Shaping a minibinder against the phosphatase PhoE

The target is the broad specificity phosphatase PhoE from Actinoplanes, or possibly one domain of it. The binding site spans a helix, a strand near the C-terminus and the neighbouring loops. All structures and binding effects here are computed, and none is measured.

The target sequence: MSRILLVRHAMPEIDPGVPAELWRLSAAGRAAARELALLIQPGARFVSSPEPKAMETLAQIAGDTRVAVDSGFAEVRRPPAWTGGDVYRAAARAYLNGADHEGWEPRDQVVGRFAAAVDRHAAAGGTLVIGTHGLAGTLWLASRHAVGWPAEQFWEALRFPDLIEAP

The starting binder, 86 residues long: MIKELLERLKERFPEVFRGFTVEDVVRIYEKLKEMRPEMSDSGVVKRLMDRLYRRNFNPKSYEELLEFLKEQGFLFDDEDDDLFGF

This is the structural model for those sequences.
Amino acid sequence: MSRILLVRHAMPEIDPGVPAELWRLSAAGRAAARELALLIQPGARFVSSPEPKAMETLAQIAGDTRVAVDSGFAEVRRPPAWTGGDVYRAAARAYLNGADHEGWEPRDQVVGRFAAAVDRHAAAGGTLVIGTHGLAGTLWLASRHAVGWPAEQFWEALRFPDLIEAP
Amino acid sequence: MIKELLERLKERFPEVFRGFTVEDVVRIYEKLKEMRPEMSDSGVVKRLMDRLYRRNFNPKSYEELLEFLKEQGFLFDDEDDDLFGF
């Protein structure tokens, strides 16, 4: 059974003229991602969401080790306007608590595709490092915890980047 | 000096150190200082403990961890970690 570590991507360079899923890492984000390598034991395997910021984050951590790509780890799909700010954060909190928003990916679909991707990559023992995003990662982690796990509190406290060990 | 602090931290918050010996964390501390020479020693300790804590997230334990660091006489020098969600 693999030991599973989730990595939330590092700080992107925010570019209002570019869709958020295409943003690249800032210089500070790349440096912070390299720091996470200190916490990863040798021999880890790496798989990332296909979004550039997640791939770049894992590239910094993995060094010369290959990083696989799996779309099952992509962020929650939602209309492009939902990228940041107080209105977005309120919507994201409500969504994590069960609210349905027009155009947002159903939570069960997110958990299902994330879990299937974990199963595809977790066959061998050792450590599996997954590059992913705040909402998708939180939903899958909540599915791994007992009822009552504070998903909203966890999501609010996430960093860019963050390294989380799954139960 | 740093080893003694980390020993006290592991005794008080063993879950934060899960998977690492104190010696492991001393080595990580030294490497982090090398990567971030502009950071104060207390800033490096805080950043390292934050990274270790996050692996096993528990909001109540984090508040206690910060309080313990203050009781041990460390001044926190927060680096610019941005907490926004996207």

Each round makes one or more swaps in the incumbent, the best binder so far, and is judged against it.

Problem: Would proline in place of Gly85 be an affinity-maturing change? This glycine, in the binder's tail, only grazes the target's Tyr88, Arg89 and Trp155.

Solution: Yes, predicted affinity matures, and this becomes the incumbent. Pro85 rests on the target's Met11 and Ile14, while the binder's Asp82 and Phe84 gain contacts around the target's Arg159 and Phe160. Proline may help by stiffening a floppy tail.

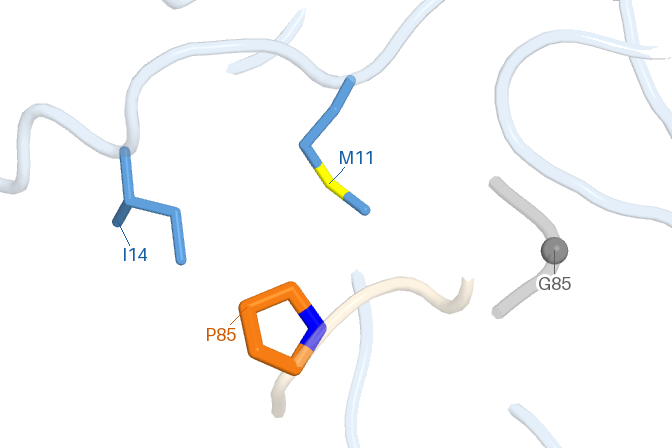
Proline in place of Gly85 by the target's Met11 and Ile14, with the old binder overlaid on the new pose, the old residue gray, the new orange and the target blue. In every panel, a dashed line is a polar contact in that particular model; the description keeps to bonds found in a majority of the models.

Problem: Do histidine in place of Ile28, valine in place of Arg51, isoleucine in place of Leu52 and proline in place of Asp82 compromise binding? Ile28, Arg51 and, faintly, Leu52 touch the target's leucine patch (Leu36, Leu38, Leu39). Arg51 and Asp82 hydrogen-bond to the target's backbone at Pro161 and Phe160, respectively.

Solution: Yes, severely, in the prediction. No reliable pose emerges, so no single swap can be blamed.

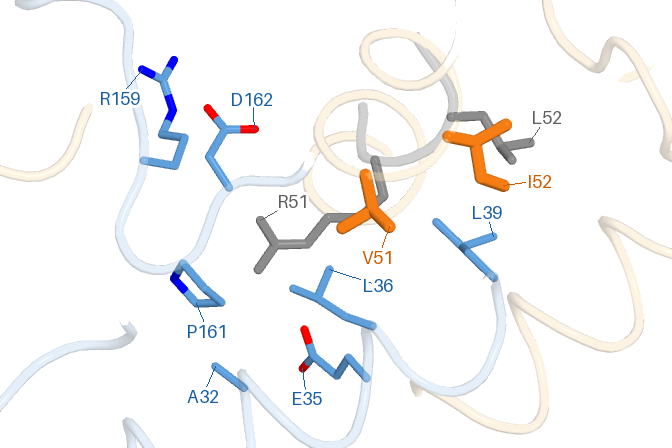
Valine in place of Arg51 and isoleucine in place of Leu52, near the target's Leu36, Leu39 and Pro161.

Problem: What is asparagine in place of Met35 likely to do to binding? This methionine, in the binder's second helix, lies against the target's Arg34, Glu35 and Leu38.

Solution: Likely diminish it, by the model. Asn35 only brushes the target's Leu38, and the binder's tail loses some packing. Asparagine is probably too short and polar to cover this surface.

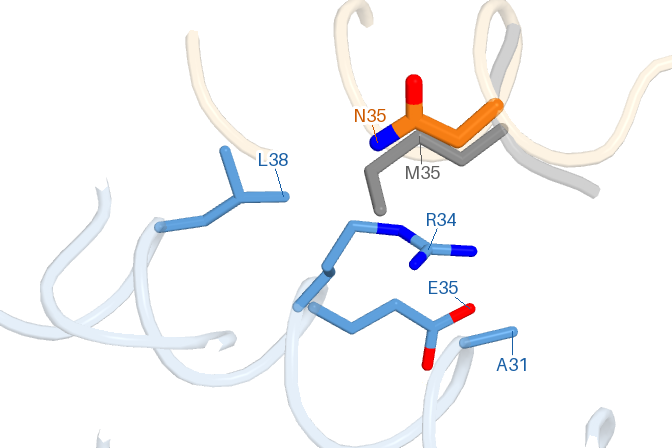
Asparagine in place of Met35, with the target's Arg34, Glu35 and Leu38.

Problem: How would you characterise phenylalanine in place of Met35, against that same stretch of target helix?

Solution: Unfavourable: predicted binding suffers. Phe35 keeps methionine's partners, but the binder's Arg36 stops packing against the target's Glu35. A rigid ring may crowd its neighbour.

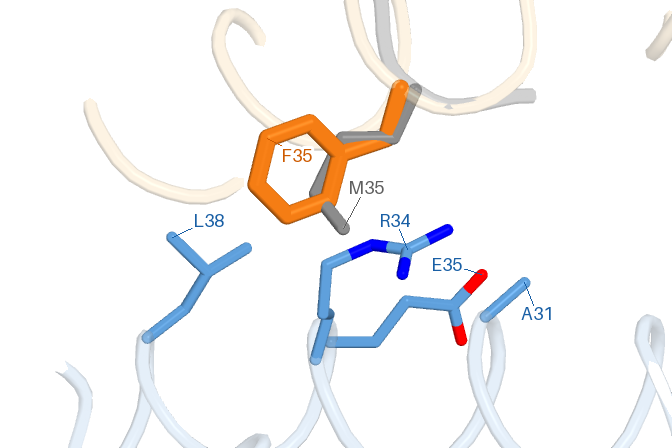
Phenylalanine in place of Met35, with the target's Arg34, Glu35 and Leu38.

Problem: How do leucine in place of Met35, proline in place of Phe57, leucine in place of Pro59 and isoleucine in place of Ser61 alter recognition? Met35 covers the target helix. In the loop after the binder's third helix, Phe57 touches the target's Phe154 and Ala157, Pro59 touches its Pro150 and Gln153, and Ser61 has no lasting partner.

Solution: Modelled recognition improves, and all four swaps carry forward. Leu35 holds the target's Glu35 and Leu38. Pro57 nestles against the target's Phe154 and Ile164 and makes a backbone hydrogen bond to its Trp149, while the binder's Asn58 now bonds to the backbone of the target's Ala146 and Gly148. Leu59 and Ile61 touch little or nothing. A better-seated loop is plausible, though the credit belongs to the group.

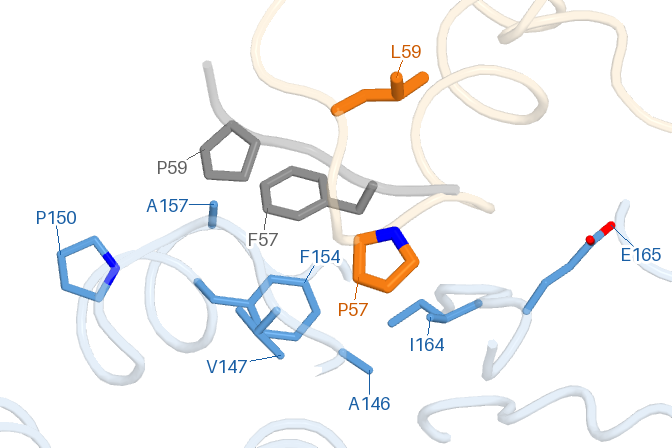
Proline in place of Phe57 and leucine in place of Pro59, near the target's Pro150, Phe154 and Ile164.

Problem: Would valine in place of Pro57, which meets the target's Trp149, Phe154 and Ile164, mature affinity?

Solution: No, predicted affinity erodes sharply. Val57 keeps the backbone bond but loses the packing, and the binder's Asn58 and Lys60 lose their bonds to the target's backbone. Proline's ring probably sets the shape of the whole loop.

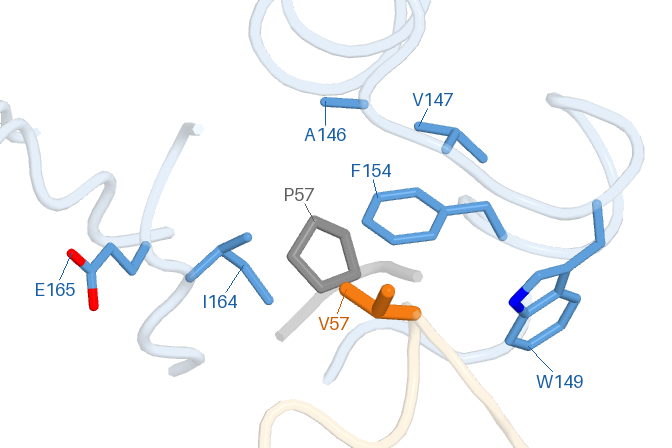
Valine in place of Pro57, with the target's Trp149, Phe154 and Ile164.

Problem: Does leucine in place of Lys31 compromise binding? This second-helix lysine leans on the target's Leu38.

Solution: No, it roughly matches the incumbent in the prediction, and the incumbent stays. Leu31 makes the same contact, suggesting that lysine's carbon chain already does the job.

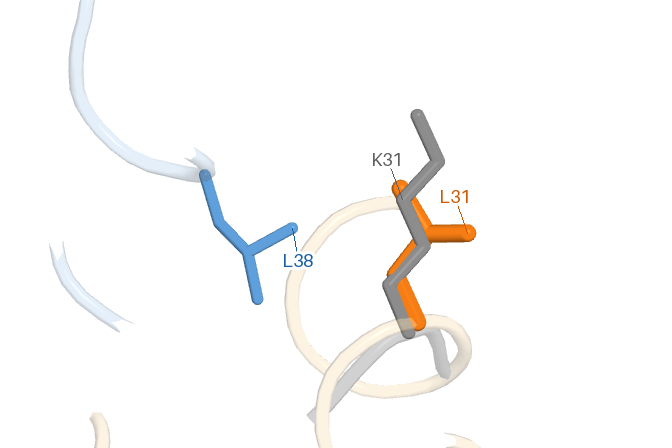
Leucine in place of Lys31, beside the target's Leu38.

Problem: What are tryptophan in place of Phe20, valine in place of Arg55, phenylalanine in place of Asn58 and leucine in place of Lys60 likely to do? Phe20 touches the target's Leu39, Arg55 pairs with its Glu165, and Asn58 and Lys60 bond to its backbone around Gly148.

Solution: Likely diminish binding greatly, the model says. Trp20 keeps its contact, Val55 retains backbone bonding and Phe58 packs widely, but the Glu165 salt bridge and the loop's hydrogen bonds disappear. Greasy contact seems a poor substitute for them.

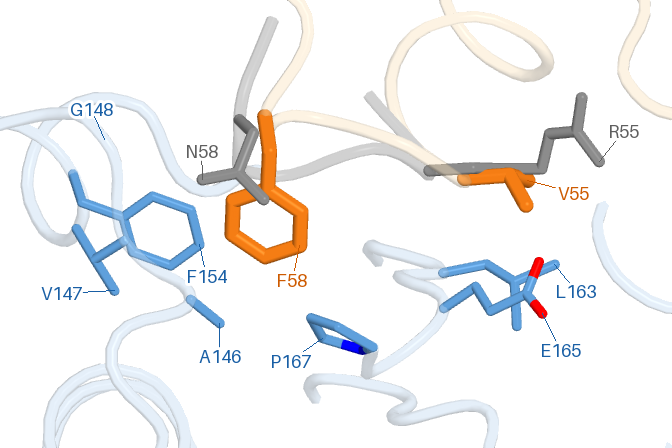
Phenylalanine in place of Asn58 and valine in place of Arg55, near the target's Ala146, Gly148 and Glu165.

Problem: How would you characterise lysine in place of Arg54? This third-helix arginine forms a salt bridge with the target's Asp162, lies along its Arg159 and bonds to the backbone of its Ala157.

Solution: Unfavourable: computed binding suffers. Lys54 keeps only the backbone bond. Charge alone seems insufficient without arginine's broad, flat tip, which can reach several partners.

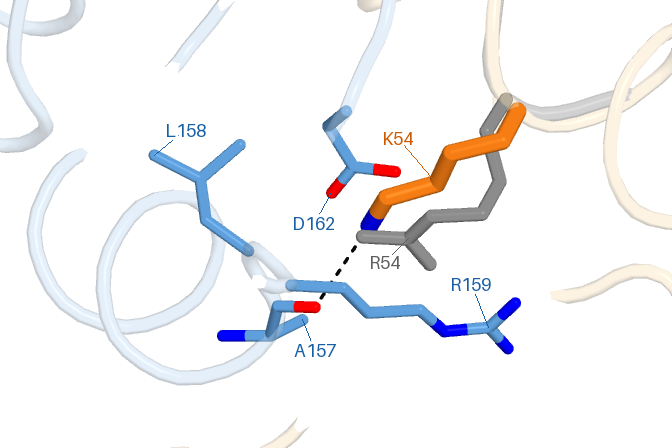
Lysine in place of Arg54, with the target's Ala157, Arg159 and Asp162.

Problem: How do methionine in place of Lys31, tryptophan in place of Leu32, glutamate in place of Leu59 and asparagine in place of Asp81 alter recognition? Lys31 and Leu32 sit on the target's Leu38, with Leu32 also on its Glu35. Leu59 and Asp81 skim the target's Trp149 and Met11, respectively.

Solution: Predicted recognition worsens greatly, leaving no trustworthy pose. Tryptophan might be too bulky between the helices, but nothing isolates it.

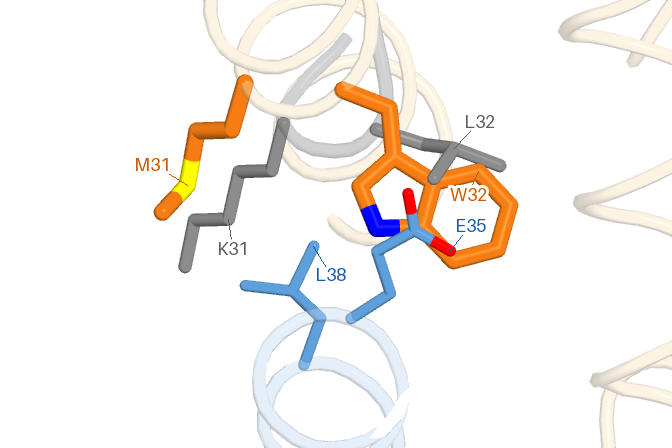
Tryptophan in place of Leu32 and methionine in place of Lys31, by the target's Glu35 and Leu38.

Problem: Would glutamate in place of Pro57, on the target's Phe154 and Ile164, mature affinity?

Solution: No, modelled affinity erodes steeply. Glu57 hardly reaches the target's Trp149, and the binder's Asn58 again loses its hydrogen bonds. Since uncharged valine also fares badly, losing the ring probably matters beyond any cost of charge.

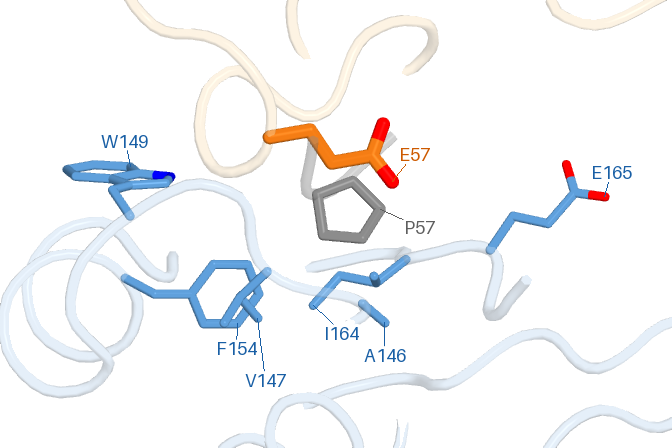
Glutamate in place of Pro57, with the target's Trp149, Phe154 and Ile164.

Problem: Do methionine in place of Arg51, valine in place of Arg54, tryptophan in place of Pro57 and tryptophan in place of Asp82 compromise binding? Arg51 and Arg54 pair with the target's Glu35 and Asp162, respectively. Pro57 sits on the target's Phe154 and Ile164, and Asp82 on its Arg159.

Solution: Yes, heavily, as computed, and the pose moves. Met51 lies on the target's Glu35, Leu36 and Leu39, Val54 on its Ile164 and Trp82 on its Arg159, while Trp57 finds no stable partner. Earlier rounds make the loss of Arg54 and Pro57 the natural suspects.

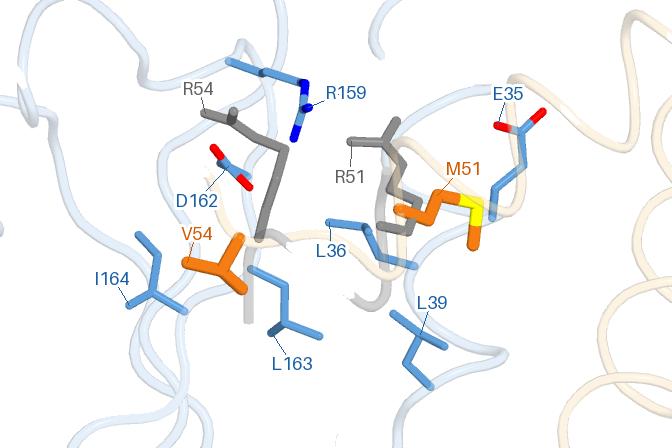
Methionine in place of Arg51 and valine in place of Arg54, near the target's Leu36, Leu39, Asp162 and Ile164.

Problem: What is serine in place of Asn58, which bonds to the backbone of the target's Ala146 and Gly148, likely to do?

Solution: Likely nothing, by the model, so the incumbent stays. Ser58 only grazes those residues, while the binder's Asp81 gains a salt bridge to the target's Arg159. Either that compensates or asparagine's bonds are dispensable.

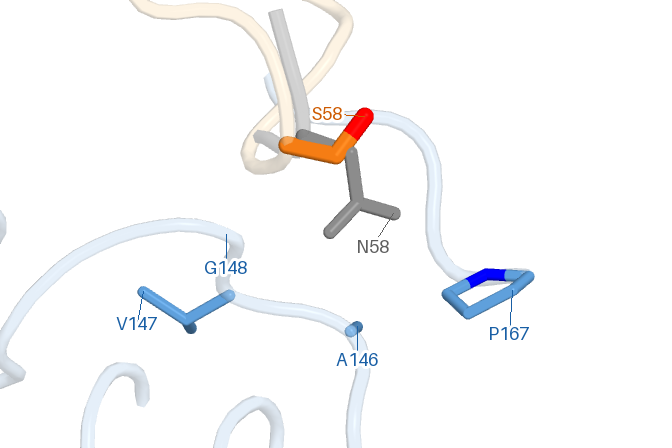
Serine in place of Asn58, with the target's Ala146 and Gly148.

Problem: How would you characterise glutamate in place of Arg54, the partner of the target's Asp162?

Solution: Strongly unfavourable: predicted binding suffers, and no dependable pose remains. An acid facing the target's Asp162 would presumably turn attraction into repulsion.

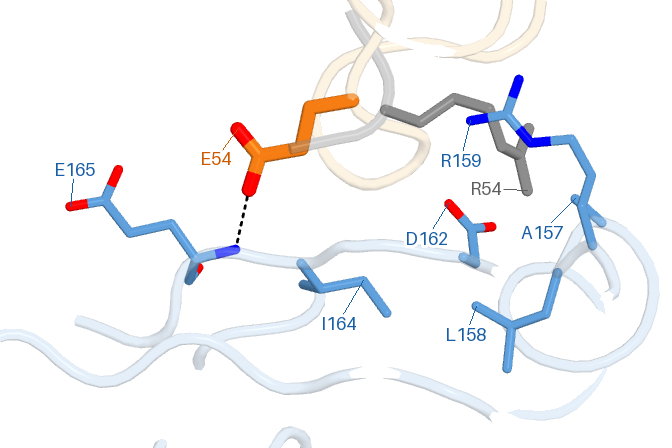
Glutamate in place of Arg54, with the target's Ala157, Arg159 and Asp162.

Problem: How do tyrosine in place of Phe20, methionine in place of Leu35, arginine in place of Asn58 and alanine in place of Phe86 alter recognition? Phe20 and Leu35 lie on the target helix, Asn58 bonds to the target's Ala146 and Gly148, and the terminal Phe86 touches its Trp82.

Solution: Modelled recognition is about unchanged, and the incumbent stays. Tyr20 and Arg58 bond to the target's backbone at Leu39 and His145, respectively, Met35 regains the target's Arg34, and Ala86 loses contact. Gains and losses may cancel.

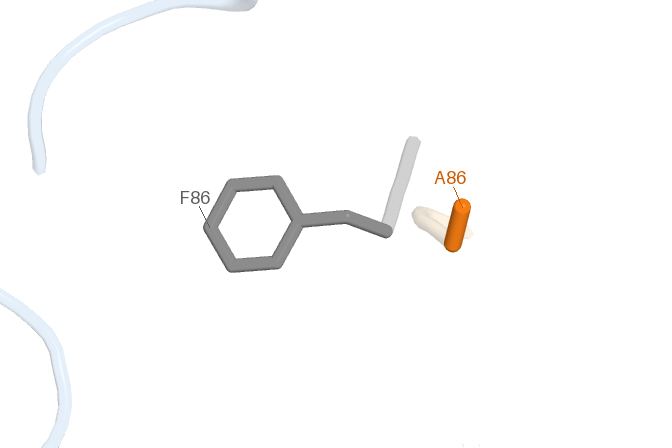
Alanine in place of Phe86, with the old binder overlaid on the new pose and no target residue near enough to draw.

Problem: Would arginine in place of Phe86, on the target's Trp82, mature affinity?

Solution: No, predicted affinity stays about flat, and the swap is dropped. Arg86 settles on the target's Trp149 instead, hinting that the tail has no fixed berth.

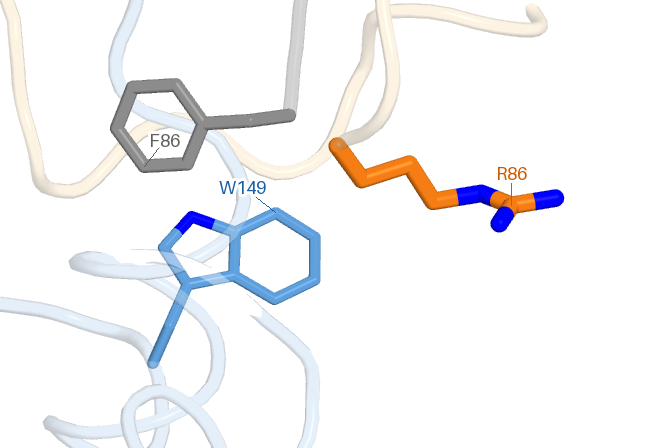
Arginine in place of Phe86, beside the target's Trp149.

Problem: Does methionine in place of Arg51, on its own, compromise binding? This third-helix arginine pairs with the target's Glu35, touches its Leu36 and bonds to the backbone of its Pro161.

Solution: No, it is a predicted improvement and becomes the incumbent. The pose shifts, with Met51 on the target's Glu35, Leu36 and Leu39 and the binder's Leu52 now against Leu39 too. A flexible nonpolar chain probably suits these leucines, while the binder's Arg36 and Arg47 still satisfy the target's Glu35. Its companions in the earlier group evidently masked the benefit.

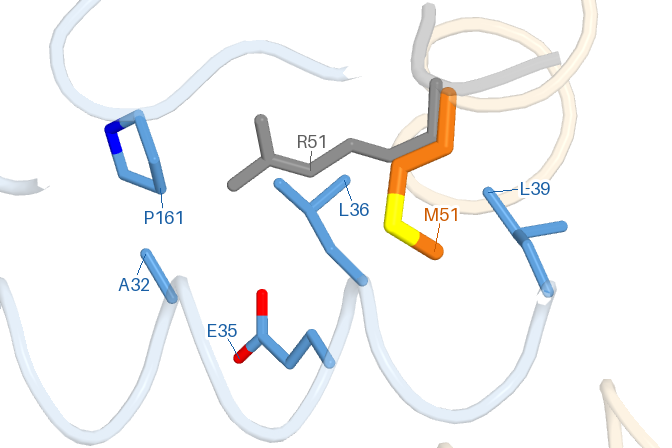
Methionine in place of Arg51, with the target's Glu35, Leu36 and Leu39.

That design is the overall best, predicted to bind far better than the start, with a confidently modelled interface. It carries Leu35, Met51, Pro57, Leu59, Ile61 and Pro85.

The final sequence: MIKELLERLKERFPEVFRGFTVEDVVRIYEKLKELRPEMSDSGVVKRLMDMLYRRNPNLKIYEELLEFLKEQGFLFDDEDDDLFPF

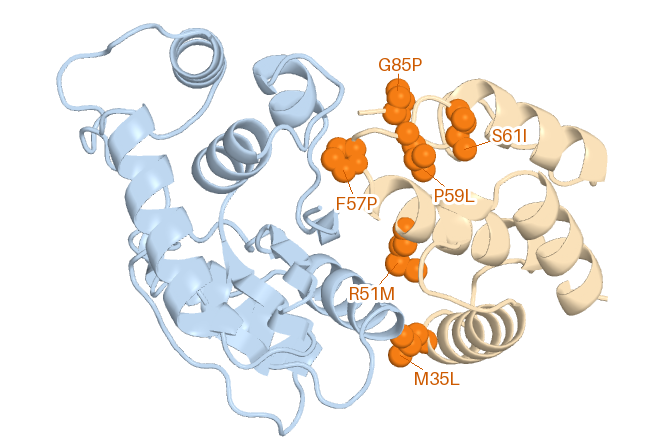
The final complex, target pale blue and binder pale orange, with side chains that differ from the start as orange spheres.

So what does this target want? The predictions favor nonpolar cover for its Leu36, Leu38 and Leu39, with methionine at binder position 51 and leucine or methionine at 35, supported by the binder's Phe20, Ile28, Leu32 and Leu52. Around that patch they favor arginines facing the target's acids: above all Arg54 at Asp162, with Arg36 and Arg47 at Glu35 and Arg18 and Arg55 at Glu165, though only Arg54 among these is tested alone. They also favor proline at binder position 57, against the target's Phe154 and Ile164, and at 85, although that proline makes no steady contact in the final pose.

Binder positions 31, 58 and 86 look tolerant. The predictions argue against asparagine or phenylalanine at 35, lysine or an acid at 54, giving up the proline at 57, and a wholesale exchange of polar anchors for greasy side chains.